Mutating a nanobody against a bacterial translation initiation factor

The target is a translation initiation factor from the Bacteroidota/Chlorobiota group, and the sequence used here may be just one domain of it. The binder is a 115-residue nanobody (VHH).

Target sequence: MPGLEDLSKLLGSDTKKQPTPEKKRGYDGQIMVIKVRTEKRRGKPVTIAWGFQSKPAELAELLALCKRMLGSGGHVTDNALEFQGDHVQRVKELIRSQGYAVQK

Starting nanobody: EVQLVESGGGLVQAGESLRLSCAASGSSDSIFLAGWYRQPPGKQREGVAAIFFDSITGYAESVKGRFAISKANAKNTVYLQMNSLRPEDTAVYYCKVFIGGAYYWGQGTQVTVSS

Computed backbone of the complex, before any changes:
Amino acid sequence: MPGLEDLSKLLGSDTKKQPTPEKKRGYDGQIMVIKVRTEKRRGKPVTIAWGFQSKPAELAELLALCKRMLGSGGHVTDNALEFQGDHVQRVKELIRSQGYAVQK
Amino acid sequence: EVQLVESGGGLVQAGESLRLSCAASGSSDSIFLAGWYRQPPGKQREGVAAIFFDSITGYAESVKGRFAISKANAKNTVYLQMNSLRPEDTAVYYCKVFIGGAYYWGQGTQVTVSS
Repeated sequence: MPGLEDLSKLLGSDTKKQPTPEKKRGYDGQIMVIKVRTEKRRGKPVTIAWGFQSKPAELAELLALCKRMLGSGGHVTDNALEFQGDHVQRVKELIRSQGYAVQK
Repeated sequence: EVQLVESGGGLVQAGESLRLSCAASGSSDSIFLAGWYRQPPGKQREGVAAIFFDSITGYAESVKGRFAISKANAKNTVYLQMNSLRPEDTAVYYCKVFIGGAYYWGQGTQVTVSS
């Protein structure tokens, strides 16, 4: 179960003044716009976030954060994050908190 | 422009309760992620409590069982209920919220707990 340490990582720096983080860009220099949806695989819901153009280490860190906050399993596949269960809104907000733009 | 208004601080005796509020204005977005931090006299700012969505919460060990973080989505307001207050809880309390894709800090509110 996530605790204060995990939530503090989401909240970022504890300095009094914090500028708005610059949105992350892909390898083409454009702002990445991440898409998130659910789909069913073998009768079970899976939440998929895709559109990343990020280094593998960055994706692994994001995956680990999301898995801990969601309390569910997940993995990286072809620059997408996949999570067990239906977590569309929570995944969107977790990804937004990390500086990514997310499609409505 | 988003503005945060903190309130509810003050001077109380040990064992009493206070409820801090942190209201966000200037945005049509909801608060999904927020936290309370405090800076005791002569010490560095430390995390106290945080909330993600309506149910994922975390607390510093020193306040577990005494403090409760919550939020009212309709009012874009985050609360910290502080029960069984102790002199060591004396600090300036700050809220931090994530709203509209950005982070904001409150100005701070003083809480003083006397013996």

The site has two main parts. Near the target's N-terminus, a helix presents Leu4, Leu7, Leu10 and Leu11, with loops on either side. Next to it lie Met69 and a more polar helical surface made of Gln89, Arg90, Glu93, Leu94, Arg96 and Ser97. At the start, the nanobody meets the leucines with Leu33, Tyr37, Ala50, Lys96 and Tyr103, and the second surface mainly with Phe32, Phe52, Phe53 and Phe98.

All structures and binding effects below come from computation, with nothing measured. Numbering runs sequentially along each chain and follows no antibody scheme. Mutations are always in the nanobody, and each design is built on and compared with the best one so far, which I call the template.

1. The likely effect of Phe53Asp is that binding gets stronger. In CDR2, Phe53 lies against the target's Gln89, Arg90 and Glu93, a polar setting for a phenyl ring. The aspartate gives up Gln89 and Glu93 but stays against Arg90 and forms a salt bridge with it. A matched charge seems to be worth more here than broad aromatic contact. Asp53 goes into the template.

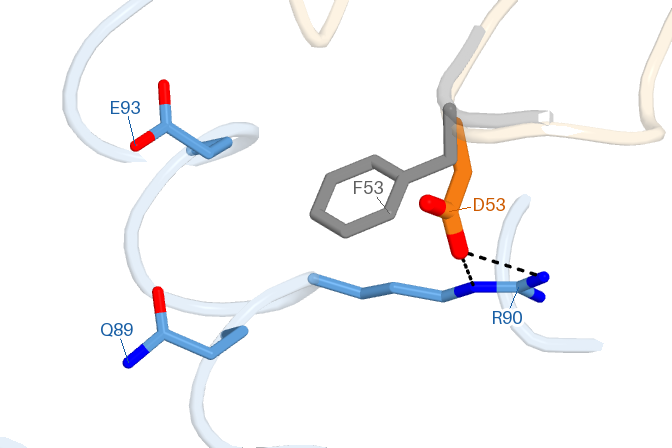
Phe53Asp beside the target's Gln89, Arg90 and Glu93, with the old side chain in gray, the new one in orange and target residues in blue. Throughout, dashed lines are the polar contacts of just the one model drawn; the text follows the consensus of the predictions, so the two can differ.

2. With Lys96Tyr, binding to the target drops sharply, per the model. The nanobody's Lys96, at the base of CDR3, rests against the target's Leu11 and hydrogen bonds to its backbone. The tyrosine variant cannot be placed on the target with confidence, so there are no new contacts to read. My inference is that a rigid, neutral ring is a poor substitute for a flexible chain that can bring a charged donor to a backbone carbonyl. Lys96 stays.

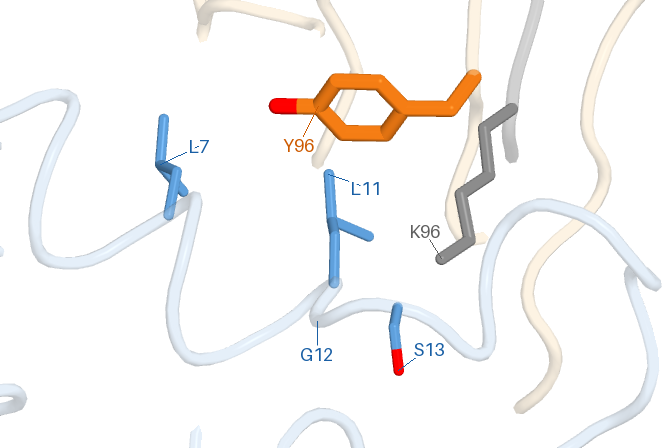
Lys96Tyr with the target's Leu7, Leu11, Gly12 and Ser13.

3. For the binder carrying Asp29Ser and Gly58Asp, predicted association is disfavored relative to the template. Asp29 in CDR1 has a salt bridge to the target's Lys104, whereas serine finds no lasting partner. Gly58 in CDR2 only grazes the target's Gly3, Leu4 and Leu7, and aspartate adds little beyond a carboxylate near a nonpolar patch. The nanobody's Arg45 and Tyr94 also come against the target's Lys16, which for Arg45 brings like charges together. Any of these could contribute, and neither mutation is kept.

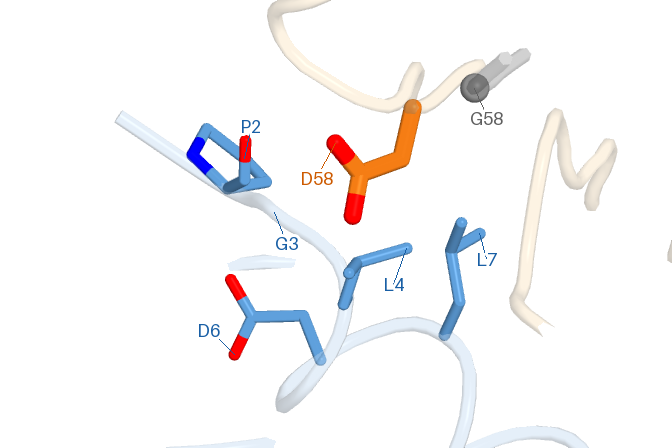
Gly58Asp near the target's Pro2, Gly3, Leu4, Asp6 and Leu7.

4. The computed binding outcome for Ala50Val with Gly58Glu, set against the template, is a large loss. Ala50 in CDR2 sits directly on the target's Leu7, which Gly58 also brushes. No reliable complex emerges for the variant. A branched valine might crowd Leu7, and glutamate might be uncomfortable next to the leucines, but the pair does not let us separate those ideas. The template is unchanged.

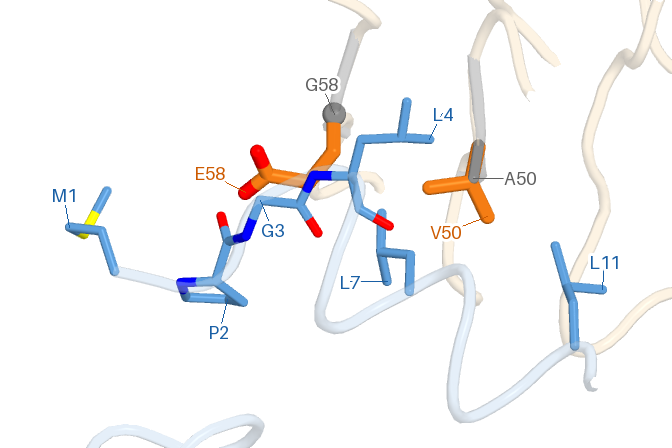
Ala50Val and Gly58Glu laid onto the template's pose, with the target's Pro2, Gly3, Leu4, Leu7 and Leu11.

5. Making Leu33Tyr and Phe98Tyr together is expected to leave binding much weaker. Leu33 in CDR1 nestles against the target's Leu10 and Leu11, while Phe98 in CDR3 leans on the target's Arg96 and Ser97. The variant's binding geometry is too uncertain to interpret. Each mutation adds a hydroxyl that would need a partner if buried, and the one at 33 adds considerable bulk too, so either could be responsible. Both are dropped.

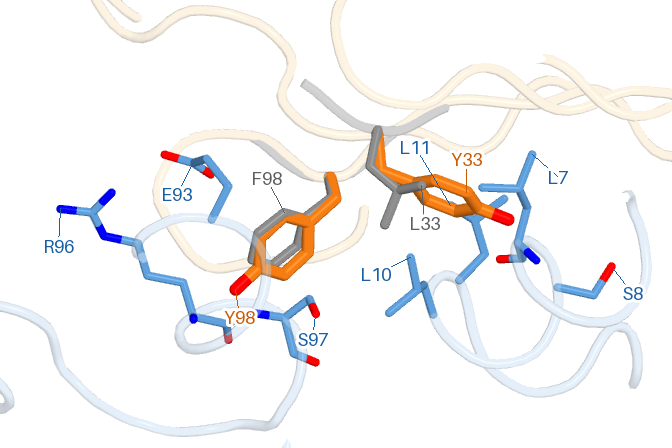
Leu33Tyr and Phe98Tyr laid onto the template's pose, with the target's Leu10, Leu11, Arg96 and Ser97.

6. Try Leu33Phe alone, and modelled binding drops. Phenylalanine keeps the leucine's contacts with the target's Leu10 and Leu11 and reaches Ser97 as well. Elsewhere, the nanobody's Phe32 picks up the target's Arg90, and its Arg45 and Tyr94 pick up Lys16. These added contacts do not explain the loss, though a flat ring may simply fit between the helices less well than leucine does. Leu33 stays.

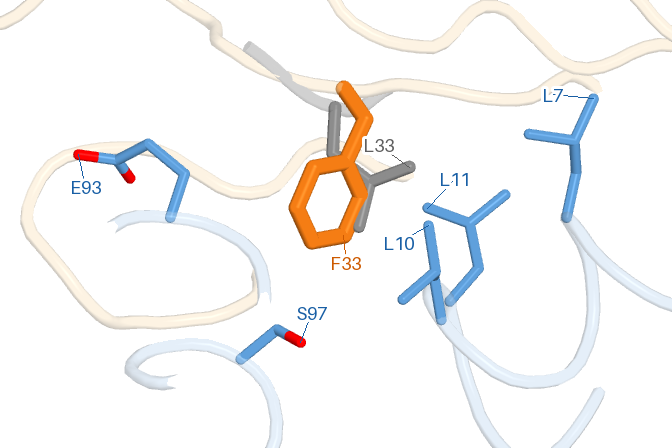
Leu33Phe among the target's Leu7, Leu10, Leu11, Glu93 and Ser97.

7. For the Gly35Phe binder, predicted association is strongly disfavored relative to the template. Gly35, at the end of CDR1, makes only glancing contact with the target's Leu11. The new ring presses against Leu7, Ser8 and Leu11, which looks attractive on paper. However, the absence of a side chain may be what lets the target helix settle close to the nanobody, in which case a ring gets in the way. The glycine is retained.

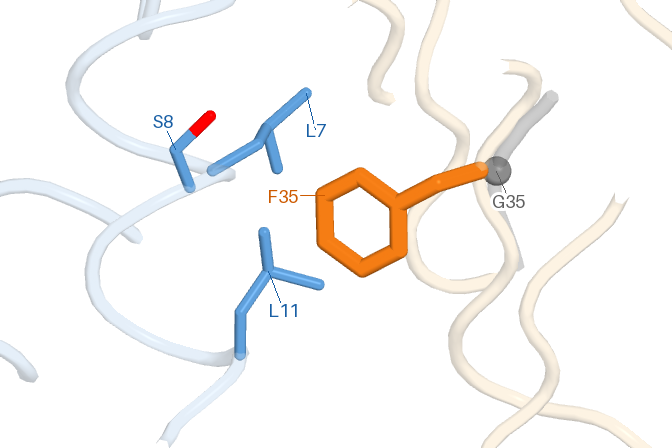
Gly35Phe against the target's Leu7, Ser8 and Leu11.

8. Compared with the template, Gly58Arg plus Tyr103Phe comes out as a loss in predicted binding. Tyr103 in CDR3 touches the target's Leu11 and hydrogen bonds to the backbone of Leu10 and Ser97. Phenylalanine lies against Leu11 and Ser97 but has no hydroxyl to make those bonds. Arg58 gains contact with the target's Gly3 and a hydrogen bond to the Arg68 backbone, while the nanobody's Ile56 loses the target's Pro2. The missing bonds at 103 are a plausible cause, although the arginine could share the blame. Neither is carried forward.

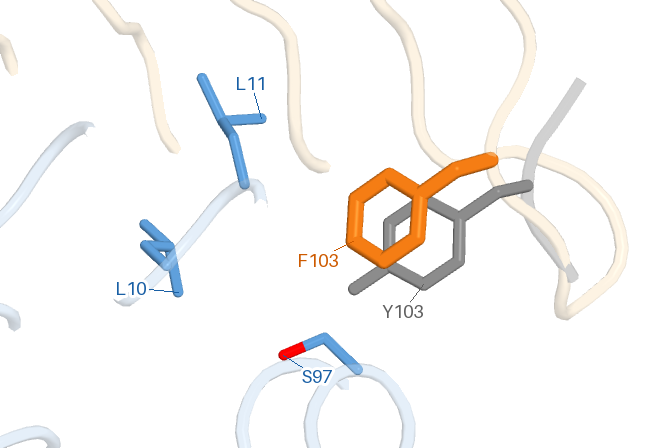
Tyr103Phe with the target's Leu10, Leu11 and Ser97.

9. The likely effect of Leu33Ser with Tyr103Phe is that binding gets far weaker. The model finds no convincing placement for this variant. Serine is probably too small and polar to cover the target's Leu10 and Leu11 as leucine does, and phenylalanine again removes the hydroxyl that bonds to the target backbone. Both mutations act on the same end of the target helix, so their costs may compound. The template stands.

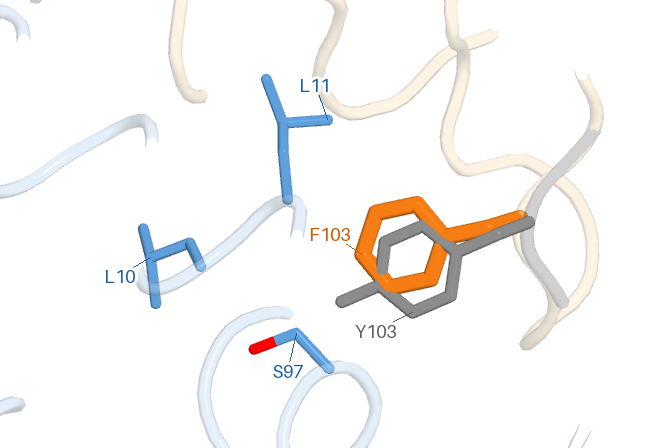
Tyr103Phe laid onto the template's pose, beside the target's Leu10, Leu11 and Ser97.

10. With Gly58Tyr and Tyr59Phe, binding falls, according to the model. Where glycine hardly reaches the target, Tyr58 spreads over Gly3, Leu4, Leu7 and Met69. Position 59 just skims the target's Leu4 with either ring. As in design 8, the nanobody's Ile56 loses Pro2, so a large residue at 58 may be disturbing the way the target's N-terminus lies against CDR2. A cost from removing the hydroxyl at 59 cannot be excluded, and both mutations are set aside.

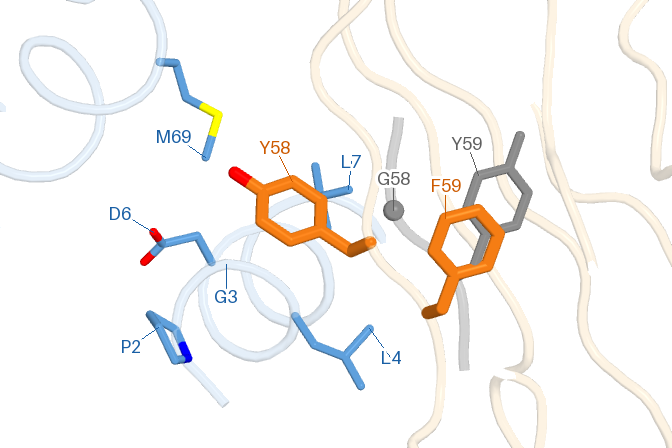
Gly58Tyr and Tyr59Phe near the target's Pro2, Gly3, Leu4, Leu7 and Met69.

11. For the binder carrying Lys96Arg and Tyr103Arg, predicted association is strongly favored over the template. The nanobody's Arg96 does what lysine did, lying against the target's Leu11 and bonding to its backbone. Arg103 keeps tyrosine's contact with Leu11 and its bonds to the backbone of Leu10 and Ser97, and adds one to the Leu11 backbone. The nanobody's Tyr37 also gains a hydrogen bond to the target's Ser8, and its Phe32 now meets Arg90. Helix ends expose carbonyl oxygens, and a positive guanidinium group can donate to several at once, which may be why this works. The credit belongs to the pair, and both arginines enter the template.

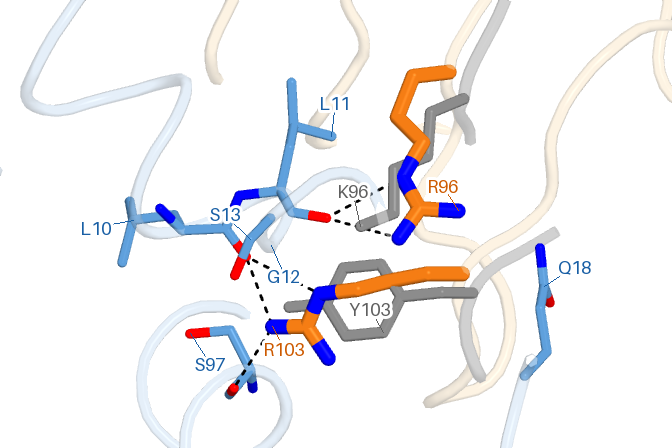
Lys96Arg and Tyr103Arg around the target's Leu10, Leu11, Gly12, Ser13 and Ser97.

12. The modelled binding outcome for Gly58Leu with Tyr59Asn, against the new template, is a heavy loss. Leu58 makes firm contact with the target's Pro2, Gly3 and Leu7, while Asn59, like the tyrosine before it, scarcely reaches Leu4. The nanobody's Arg96 gains a bond to the target's Ser13 backbone, but its Tyr37 loses Ser8 and its Ile56 again loses Pro2. Filling the space at 58 seems to displace existing contacts, though losing the ring at 59 could also matter. Neither mutation is kept.

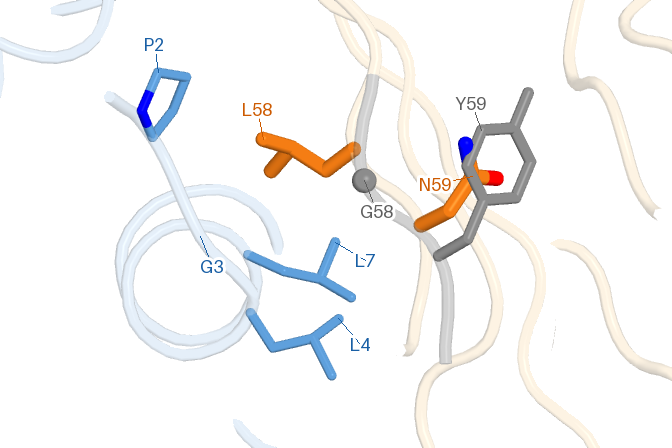
Gly58Leu and Tyr59Asn with the target's Pro2, Gly3, Leu4 and Leu7.

13. Arg103Leu is expected to make binding much weaker. Leucine still touches the target's Leu11, but the hydrogen bonds to the backbone of Leu10, Leu11 and Ser97 all disappear, as does the one from the nanobody's Tyr37 to Ser8. Because this is a single mutation, it shows that the prediction depends heavily on position 103, and it suggests that nonpolar contact alone is not enough there. Arg103 stays.

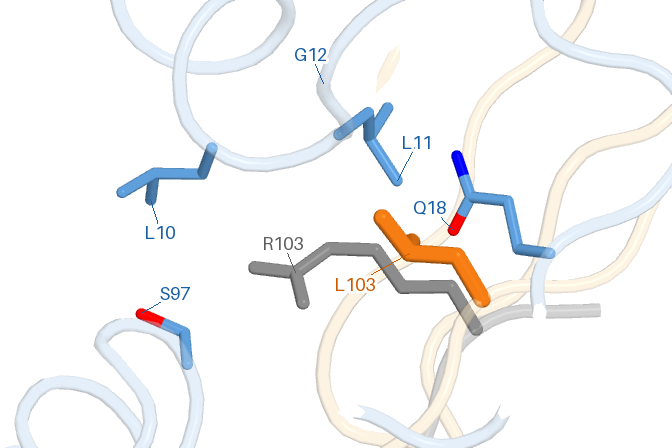
Arg103Leu beside the target's Leu10, Leu11, Gly12 and Ser97.

14. Combine Ala34Pro with Gly58Lys, and binding drops steeply, per the model. Ala34 in CDR1 is only lightly in touch with the target's Leu11, and Gly58 with Gly3, Leu4 and Leu7. The variant yields no trustworthy complex. Proline removes a backbone NH and could distort the strand beside Leu33, while lysine puts a long, charged chain near the target's leucines. The two effects cannot be told apart, and the template remains as it is.

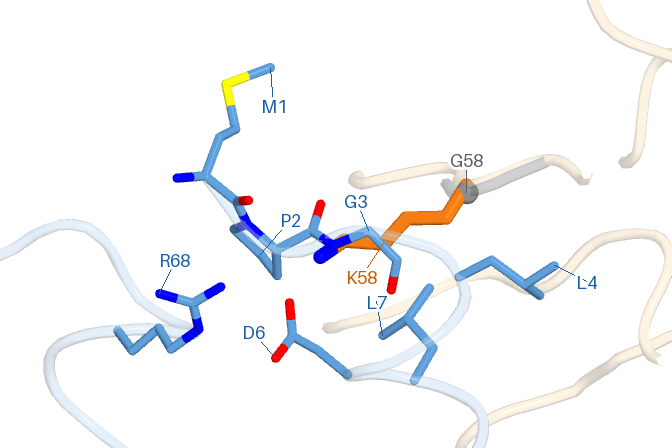
Gly58Lys laid onto the template's pose, near the target's Pro2, Gly3, Leu4, Leu7 and Arg68.

15. With Arg103Phe, computed association is heavily disfavored relative to the template. The ring contacts the target's Leu10, Leu11 and Ser97, the very residues arginine bonds to, but it cannot donate to their carbonyls. The bond from the nanobody's Tyr37 to Ser8 goes too, and a new one from its Gly101 backbone to the target's Lys23 evidently does not compensate. Reaching the right residues seems to count for little without the right chemistry. The arginine is kept.

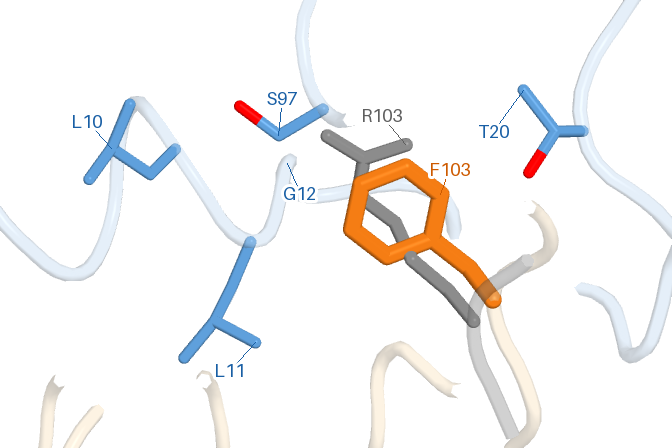
Arg103Phe against the target's Leu10, Leu11, Gly12 and Ser97.

16. For Arg103Asn, the predicted binding outcome against the template is a large loss. Asparagine keeps the contact with the target's Leu11 and the bond to its backbone, but loses the bonds to Leu10 and Ser97. The nanobody's Tyr104 gains contact with the target's Gln18. The Tyr37 bond to Ser8 is not lost this time, so that bond cannot account for all the losses at 103. A short, neutral donor apparently cannot bridge the two helices as arginine does, and Arg103 remains.

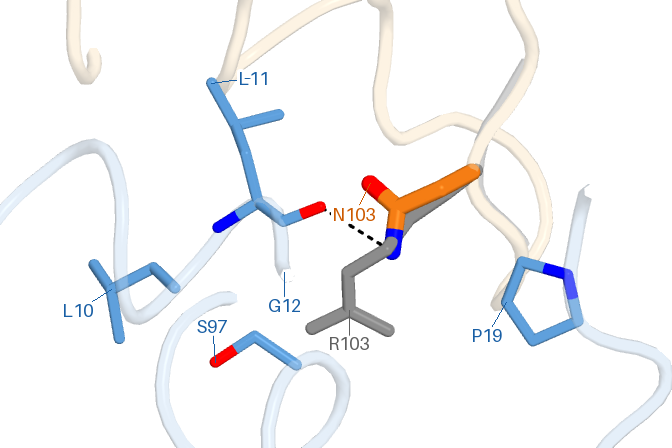
Arg103Asn with the target's Leu10, Leu11, Gly12 and Ser97.

The best overall is design 11, which carries Phe53Asp, Lys96Arg and Tyr103Arg. It is predicted to bind far better than the starting nanobody, and its interface is modelled with confidence.

Final nanobody: EVQLVESGGGLVQAGESLRLSCAASGSSDSIFLAGWYRQPPGKQREGVAAIFDDSITGYAESVKGRFAISKANAKNTVYLQMNSLRPEDTAVYYCRVFIGGARYWGQGTQVTVSS

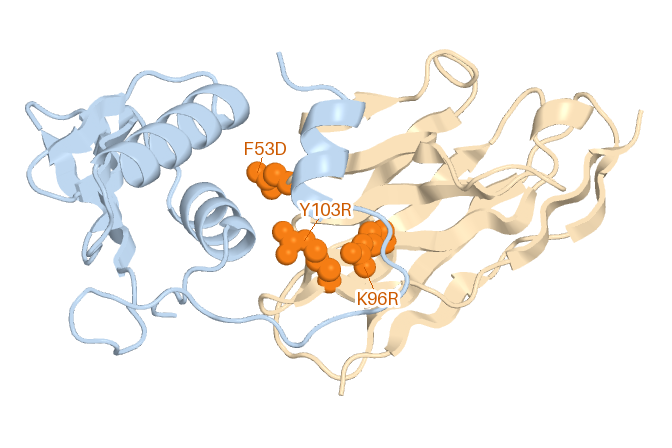
The final complex, with the target in pale blue, the nanobody in pale orange and the side chains that differ from the start as orange spheres.

So what does this target want? The predictions favor long, positively charged donors at the end of its leucine-rich helix. The nanobody's Arg103 ties together the backbone of the target's Leu10, Leu11 and Ser97, and leucine, phenylalanine and asparagine all fall far short of it. Nanobody position 96 bonds to the Leu11 backbone with either lysine or arginine, and arginine's own benefit is never isolated. Opposite the target's Arg90, the predictions favor aspartate over phenylalanine at 53, with the nanobody's Ser55 also hydrogen bonding to that arginine in the final model.

Around these polar anchors, the favored design keeps its original packing. The nanobody's Leu33, Tyr37 and Ala50 cover the target's leucines, Ile56 holds Pro2, and Phe32, Phe52 and Phe98 lie along the surface that runs from Gln89 to Ser97. The predictions argue against an aromatic ring at nanobody positions 33, 35 or 96, and against giving up backbone hydrogen bonds at 103. They also lean toward leaving Gly58 alone, since every design that replaces it fares worse, though always alongside a second mutation. Above all, they give no support to adding bulk against the target's leucines just to make more contact.